User: An arginine on one of the target's helices sits among acidic and hydrophobic neighbors, facing an antibody Fv. The target is a DUF6894 family protein from Bradyrhizobium, or possibly one domain of it.

Target: MAFAGMPRYYFDIENGEPYRDEVGEDLTDDQAAWRTALRLSREIEDRLAPGGTWRVQVSNSRQVTVFKIEIKSEWVEVKPPH

Starting Fv: VH: DVQLQESGPSLVKPSQTLSLTCSVTGDSIISHFSSWIRKFPGNRLEYMGYVIGNVLKAYNPSLKSRISITRDTSKNQYYLDLNSVTTEDTATYYCANESDDYWGQGTLVTVSA VL: DIVLTQSPATLSVTPGNSVSLSCRASQSVIDRLHWYQQKSHESPRLLIKYASERMSGIPSRFRGRGRGTRFRLSINSVETEDFGMYFCQQSMQEIFTFGGGTKLEIK

Co-folded model of the target and the binder:
Amino acid sequence: MAFAGMPRYYFDIENGEPYRDEVGEDLTDDQAAWRTALRLSREIEDRLAPGGTWRVQVSNSRQVTVFKIEIKSEWVEVKPPH
Amino acid sequence: DVQLQESGPSLVKPSQTLSLTCSVTGDSIISHFSSWIRKFPGNRLEYMGYVIGNVLKAYNPSLKSRISITRDTSKNQYYLDLNSVTTEDTATYYCANESDDYWGQGTLVTVSA
Amino acid sequence: DIVLTQSPATLSVTPGNSVSLSCRASQSVIDRLHWYQQKSHESPRLLIKYASERMSGIPSRFRGRGRGTRFRLSINSVETEDFGMYFCQQSMQEIFTFGGGTKLEIK
């Protein structure tokens, strides 16, 4: 059997404004989509300056949300000692 | 085992578009930062821009209307298009995921009439 | 943009001596300051990330320190393989920027 089409997943990102993924990625299943979203969220947190809330939302080709990851980070001012 | 390799022309005429390809092997680019960085004569480095995922991009403001970084995850490749080049764009161009220390070997592009 | 100013521009040293390279940021980058080495005809190589975290395989003679706006890269007992360009890079604010570099050359 030739390679059958893999499920397609869409990775929307929000950081105050929504960024809709209209391209998507072909991945083997929901678990692969979850691992991809986790890696994306780690890369965003690690390399992009935090400031507010980041959301990665994963949907399938039927536009059903399969999971979300929300990361909130903020700089907390450290008061100098007396 | 992750390897990046730049490909494209080594000579481009002024006013043309410089188009480069980064081919990646050893890992998927789907969730990685895909960056372009160039080194001018005189050893100055410039961060040109990056993409991550299908929706997050950032470009150097000095290049903003001229630069486009795109990708094709089915080919595990990403691309640089730099429009309206001048001789000031002569540089060695690197594709990189620099924070993980993955760099292409660099490709010298000369812009000359 | 966050401007990174490296000094000195050129540093001449006899192998075996120690040196210290400076990088100053125009505004705080906290610890999001990274050091790269580039030898002639090679791609850049990440030495230290987040101010002080040596990458795997980087000799212990390389040490980074600093926080906020002032950063230093120290090379204890410089070896001949260490000559080349050194760049600092910030990842605090987009677009990321490099310093102008310090050339480490044999005296």
């Amino acid at each position: 059997m030739a390679f059958a089409g893999m499920p397609r997943y869409y990775f929307d990102i929000e950081n105050g404004e929504p960024y809709r993924d209209e391209v998507g990625e072909d991945l083997t299943d929901d678990q692969a989509a979850w691992r991809t979203a986790l890696r994306l969220s780690r890369e965003i947190e690690d390399r992009l300056a935090p400031g507010g809330t980041w959301r990665v939302q994963v949907s399938n080709s039927r536009q059903v949300t399969v999971f979300k990851i929300e990361i909130k980070s903020e700089w907390v001012e450290v008061k100098p000692p007396h | 085992d992750v390897q990046l390799q730049e490909s494209g022309p080594s000579l481009v005429k002024p006013s043309q578009t410089l188009s480069l390809t980064c081919s990646v092997t050893g890992d998927s680019i789907i969730s990685h930062f895909s960056s372009w960085i160039r080194k001018f004569p005189g050893n100055r480095l410039e961060y040109m821009g990056y993409v991550i995922g299908n929706v997050l991009k950032a470009y150097n403001p000095s290049l903003k209307s001229r630069i486009s970084i795109t990708r094709d995850t089915s080919k595990n490749q990403y691309y640089l298009d730099l429009n309206s080049v001048t001789t000031e764009d002569t540089a060695t161009y690197y594709c990189a995921n620099e924070s993980d220390d993955y760099w292409g070997q660099g490709t010298l592009v000369t812009v000359s009439a | 943009d966050i401007v990174l100013t490296q000094s000195p521009a050129t540093l001449s040293v006899t192998p075996g001596n120690s040196v210290s390279l400076s990088c100053r940021a125009s505004q705080s980058v906290i610890d999001r300051l990274h050091w790269y080495q580039q030898k002639s005809h090679e791609s850049p190589r990440l030495l230290i990330k987040y101010a002080s975290e040596r990458m795997s395989g980087i000799p212990s003679r390389f040490r980074g320190r600093g926080r906020g706006t002032r950063f230093r890269l120290s090379i204890n007992s410089v070896e001949t393989e260490d000559f080349g360009m050194y760049f600092c890079q910030q990842s605090m604010q987009e677009i990321f920027t490099f310093g102008g570099g310090t050339k480490l050359e044999i005296k």

How do they meet?

Advisor: All structures and outcomes here are computed, and no binding has been measured. With each chain numbered sequentially, that arginine is target Arg47, which meets heavy CDR-H3. CDR-H1 lies along the same helical stretch, CDR-H2 reaches the target region from Ile13 to Glu25, and the light chain touches target Asp46 and Trp75.

User: What happens with lysine in place of heavy His32 and histidine in place of heavy Ser99?

Advisor: The pair is predicted to be advantageous, and this mutant becomes the parent sequence. His32 hydrogen-bonds to target Arg39, whereas Lys32 forms a salt bridge with target Glu43. His99 stays against target Arg47 but moves the hydrogen bond from that residue to target Asp46. Both new side chains engage acids, which plausibly suits this helix, though neither can be credited alone.

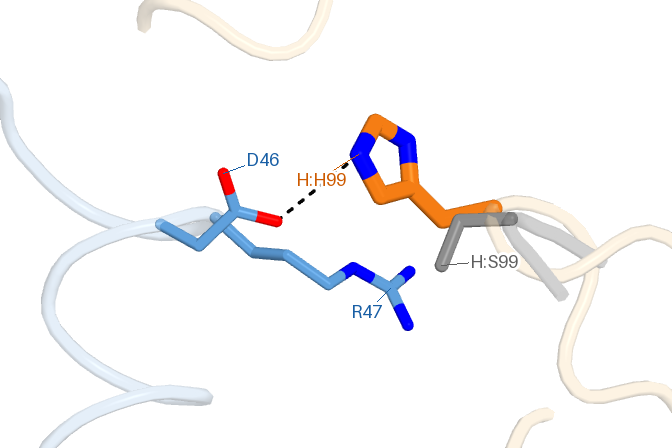
Histidine in place of heavy Ser99 near target Asp46 and Arg47, with the old side chain gray, the new one orange and target residues blue. Here and below, any dashes link polar atoms that lie close in one sampled model; the text follows the consensus of the predictions, so the two can differ.

User: What about arginine in place of heavy Gly53, with threonine in place of light Ile30?

Advisor: This mutant is expected to hurt badly. Gly53 only grazes target Leu40, while Arg53 lies against Phe11 and Leu40 and forms salt bridges with Asp21 and Glu25. However, heavy Asn54 loses target Asp21, heavy Ser31 loses target Arg39, and light Thr30 gives up isoleucine's contact with target Trp75. The new salt bridges may come at the expense of their neighbors.

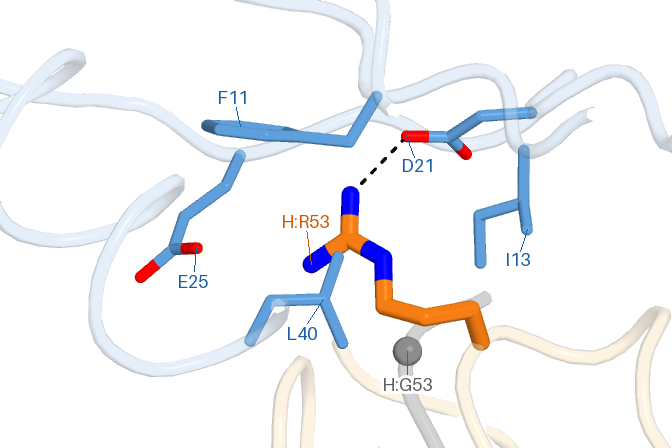
Arginine in place of heavy Gly53, with target Phe11, Asp21, Glu25 and Leu40.

User: And tyrosine in place of heavy Leu56, with asparagine in place of heavy His99?

Advisor: Together they are computed to be unfavorable. Leu56 nestles among target Ile13, Tyr19, Ile44 and Trp54, and tyrosine keeps these except Ile44, which heavy Ile52 picks up. Asn99 only brushes the helix, losing histidine's hydrogen bond to target Asp46 and its close fit against Arg47. That may be the greater cost, but the effects are not separated.

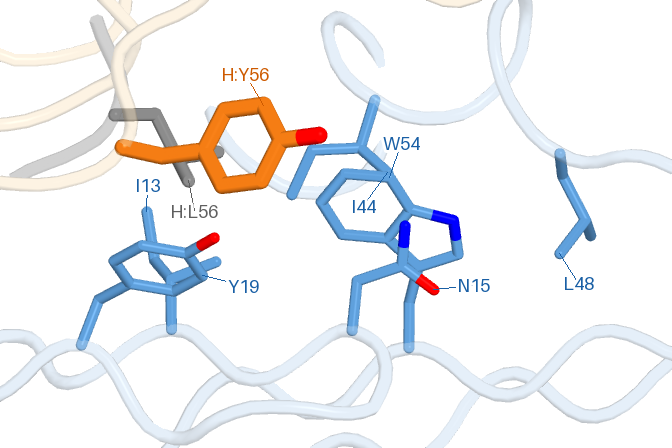
Tyrosine in place of heavy Leu56, with target Ile13, Tyr19, Ile44 and Trp54.

User: How does aspartate fare in place of heavy Glu98?

Advisor: It is predicted to be severely damaging. Glu98 forms a salt bridge with target Arg47, but aspartate, with the same charge and one methylene fewer, makes no lasting contact. Heavy Asn97 also loses its hydrogen bond to Arg47, and heavy Phe33 leaves target Leu48. Reach appears to matter as well as charge.

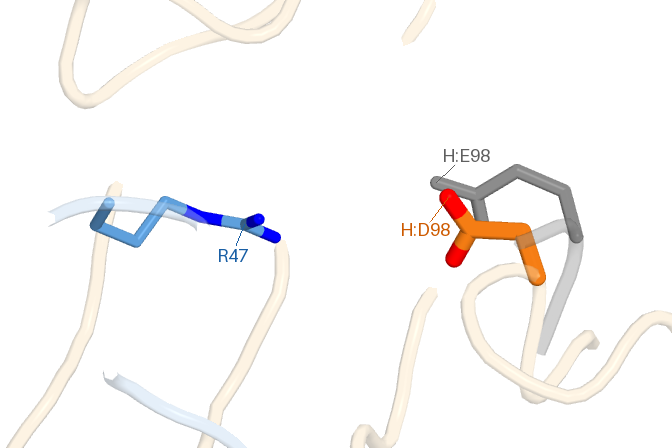
Aspartate in place of heavy Glu98, with target Arg47.

User: What of lysine in place of heavy Asn54 and tyrosine in place of light Arg32?

Advisor: The result is computed to be highly unfavorable, with no reliable placement of the Fv. In the parent sequence, Asn54 hydrogen-bonds to target Asp21 and Glu25, while light Arg32 bonds to the backbone of target Asp46 and rests against Pro50. Lysine might seem suited to those acids, yet could be too long for asparagine's niche. Either substitution may be responsible.

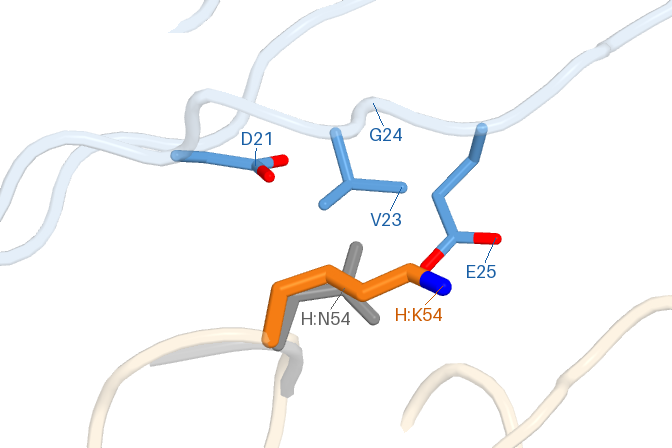
Lysine in place of heavy Asn54, with target Asp21, Val23 and Glu25.

User: Suppose the heavy chain has valine in place of Tyr50 and aspartate in place of Leu56?

Advisor: That is expected to hurt greatly, and the complex again has no dependable arrangement. Tyr50 normally leans on target Leu48, which valine may be too short to reach. Aspartate would also bring a charge to the hydrophobic patch around target Ile13 and Trp54.

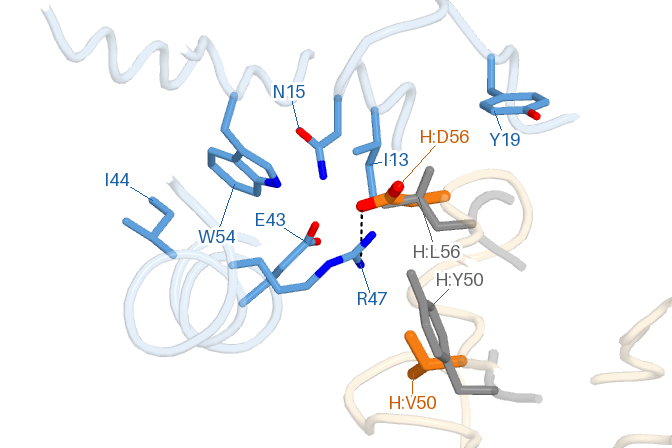
Aspartate in place of heavy Leu56 and valine in place of heavy Tyr50, with target Ile13, Tyr19, Arg47 and Trp54.

User: What does serine do in place of heavy Asn97?

Advisor: By itself it is predicted to be very damaging, leaving the docking uncertain. Asn97 hydrogen-bonds to target Arg47. The shorter serine may miss that partner or alter the shape of CDR-H3.

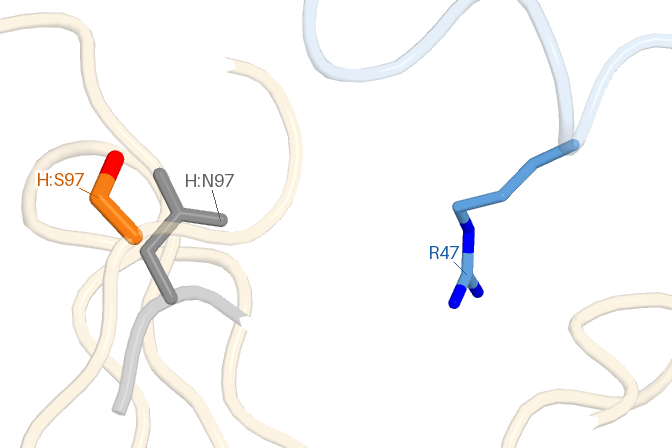
Serine in place of heavy Asn97, with target Arg47.

User: And proline in place of heavy Leu56?

Advisor: Proline is predicted to be tolerated, with no clear gain, so the parent sequence stays. Of leucine's partners it keeps only target Tyr19, and the Fv shifts. Heavy Ile52 and Lys57 now touch target Ile13, and heavy Phe33 trades target Leu48 for Ile44, while light Arg32 loses its bond to target Asp46. Neighbors seem able to cover the hydrophobic surface that leucine vacates.

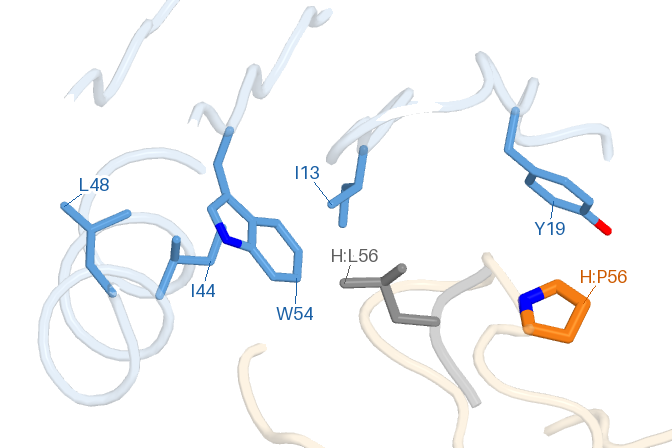
Proline in place of heavy Leu56, with target Ile13, Tyr19, Ile44 and Trp54.

User: How about serine in place of heavy Ile52?

Advisor: This substitution is computed to be strongly unfavorable. Isoleucine sits against target Leu40 and Glu43, whereas serine only skims Ile13 and Leu40. Heavy Phe33, Val55 and Leu56 lose target Leu48, Ile13 and Ile44, respectively, despite new contacts elsewhere along the helix. Isoleucine's nonpolar bulk probably supports the surrounding fit.

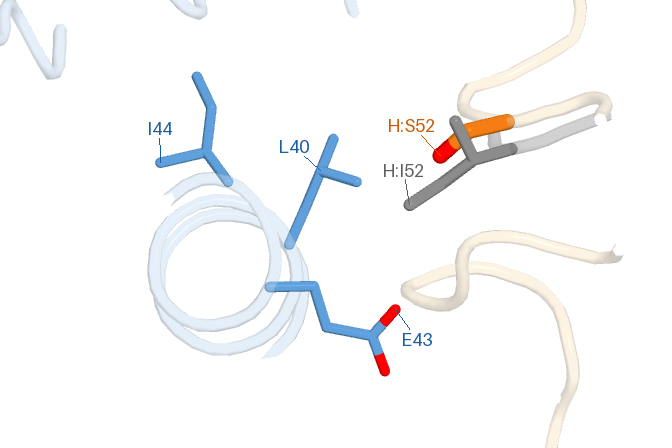
Serine in place of heavy Ile52, with target Leu40, Glu43 and Ile44.

User: What follows from proline in place of heavy Gly53 and glutamine in place of light Ile30?

Advisor: The combination is expected to hurt considerably. Proline meets target Leu40 more fully than glycine does, but glutamine loses target Trp75. As in the mutant with heavy Arg53 and light Thr30, the cost could come from replacing a flexible glycine, removing a hydrophobic contact, or both.

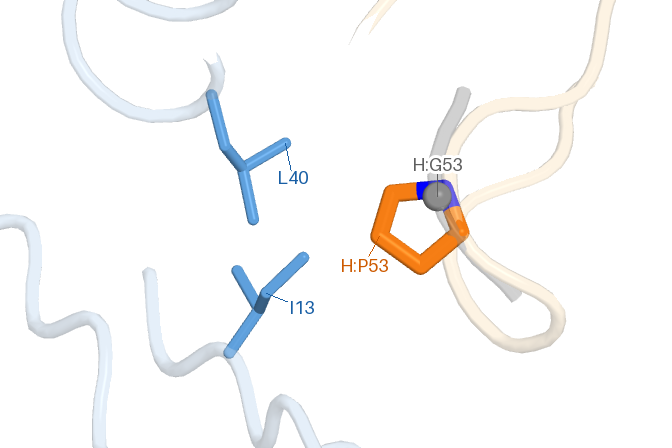
Proline in place of heavy Gly53, with target Ile13 and Leu40.

User: And histidine in place of heavy Phe33, with aspartate in place of heavy Leu56?

Advisor: This mutant is predicted to be highly damaging. Phe33 lies across target Glu43, Arg47 and Leu48, while His33 offers only a hydrogen bond from its backbone to Glu43. Asp56 keeps target Ile13 but loses Tyr19, Ile44 and Trp54. Target Arg47 now pairs with heavy Asp56 and light Glu94, leaving heavy Asn97 and Glu98. The new acids apparently cannot make up for the lost contacts.

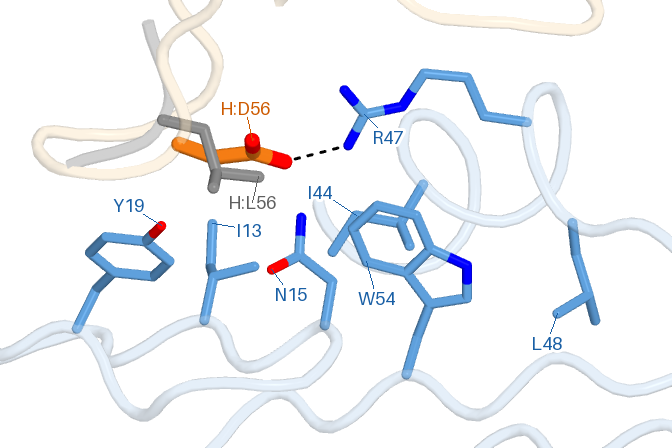
Aspartate in place of heavy Leu56, with target Ile13, Tyr19, Arg47 and Trp54.

User: What about proline in place of heavy Tyr50?

Advisor: It is computed to be very unfavorable. Tyrosine's contact with target Leu48 disappears, and proline scarcely reaches Arg47. Heavy Phe33 also loses Leu48, and heavy Asn97 loses Arg47. Both the missing ring and a constrained backbone could contribute.

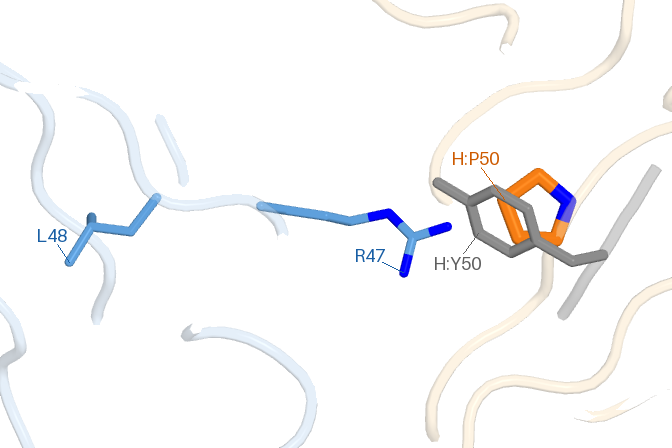
Proline in place of heavy Tyr50, with target Arg47 and Leu48.

User: How does serine fare in place of heavy Val55?

Advisor: Serine is expected to help, and this mutant becomes the parent sequence. Valine touches target Ile13, Tyr19 and Asp21. Serine stays against Tyr19 alone but adds a hydrogen bond to its backbone. A small hydroxyl side chain seems to suit this exposed stretch of target backbone better than a branched nonpolar one.

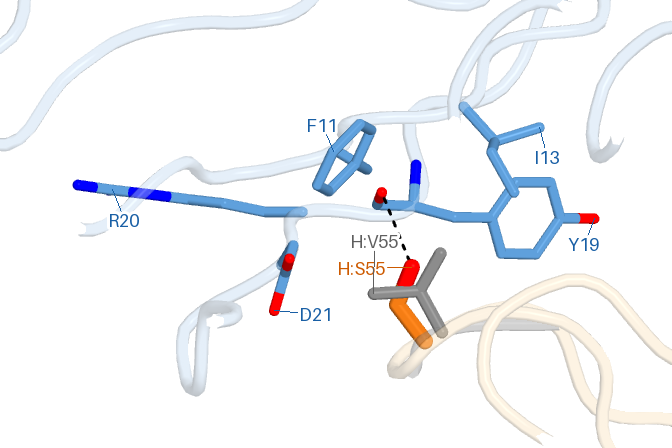
Serine in place of heavy Val55, with target Ile13, Tyr19 and Asp21.

User: What happens with histidine in place of heavy Tyr50 and arginine in place of heavy Ser55?

Advisor: The pair is predicted to be seriously damaging. His50 hydrogen-bonds to target Arg47 instead of resting on Leu48. Arg55 still touches target Tyr19, bonding to it through its own backbone. The Fv shifts, and heavy Phe33 also loses Leu48, so uncovering that leucine is one possible cause.

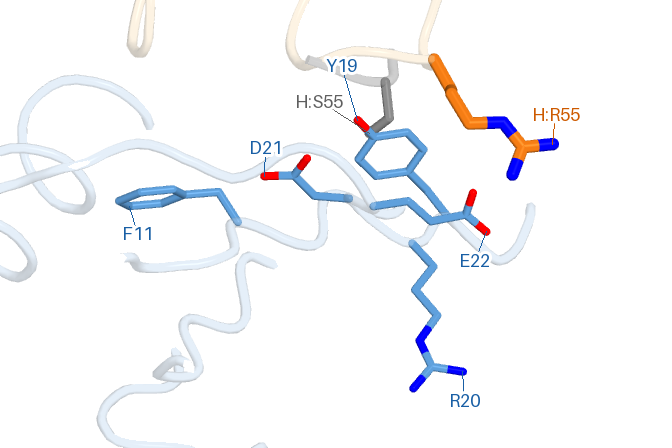
Arginine in place of heavy Ser55, with target Tyr19, Arg20 and Asp21.

User: And phenylalanine in place of heavy Tyr50, with arginine in place of heavy Leu56?

Advisor: These are computed to be unfavorable. Phe50 lies against target Arg47 rather than Leu48. Arg56 keeps leucine's contacts with target Ile13, Tyr19 and Trp54, though it brings a charge among them. The contacts do not settle which substitution costs more.

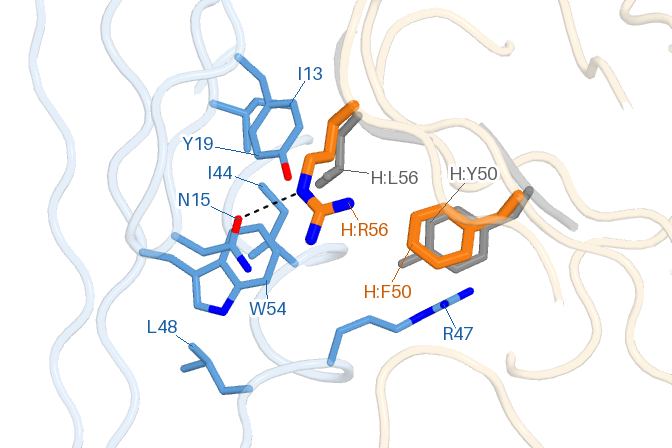
Arginine in place of heavy Leu56 and phenylalanine in place of heavy Tyr50, with target Ile13, Tyr19, Arg47, Leu48 and Trp54.

User: Where does that leave the design?

Advisor: The best predicted design carries heavy Lys32, Ser55 and His99. It improves on the start in the modelling, and its interface is predicted with confidence.

Final Fv: VH: DVQLQESGPSLVKPSQTLSLTCSVTGDSIISKFSSWIRKFPGNRLEYMGYVIGNSLKAYNPSLKSRISITRDTSKNQYYLDLNSVTTEDTATYYCANEHDDYWGQGTLVTVSA VL: DIVLTQSPATLSVTPGNSVSLSCRASQSVIDRLHWYQQKSHESPRLLIKYASERMSGIPSRFRGRGRGTRFRLSINSVETEDFGMYFCQQSMQEIFTFGGGTKLEIK

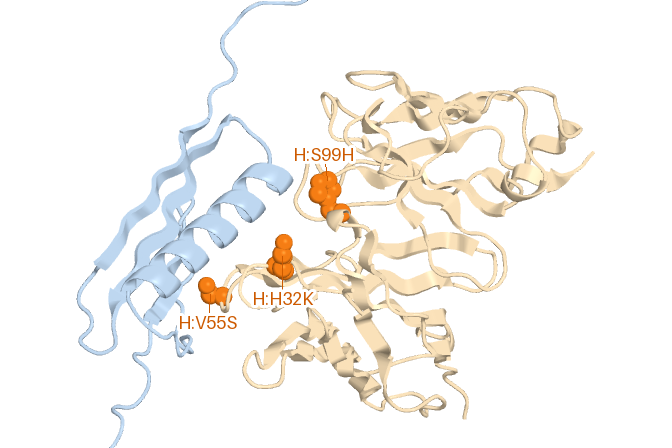
The final complex, with the target pale blue, the binder pale orange and side chains that differ from the start as orange spheres.

User: What does this target want from a binder?

Advisor: Along the helix, the predictions favor an acid long enough to reach target Arg47, as heavy Glu98 does, and partners for target Glu43 and Asp46, such as heavy Lys32 and His99, which are supported only as a pair. They also favor keeping heavy Asn97, although its bond to Arg47 is not evident in the final model.

Target Leu40 and Leu48 appear to want nonpolar cover from heavy Ile52 and the rings of heavy Phe33 and Tyr50. From target Tyr19 to Glu25, compact hydrogen-bonding residues such as heavy Ser55 and Asn54 are favored. Heavy position 56 accepts leucine or proline.

The predictions argue against shortening heavy Glu98, Asn97 or Ile52, or replacing heavy Tyr50. With less certainty, since these substitutions come paired with others, they discourage a charge at heavy 56, long basic side chains at heavy 53 to 55, and the loss of heavy Gly53, light Ile30 or light Arg32.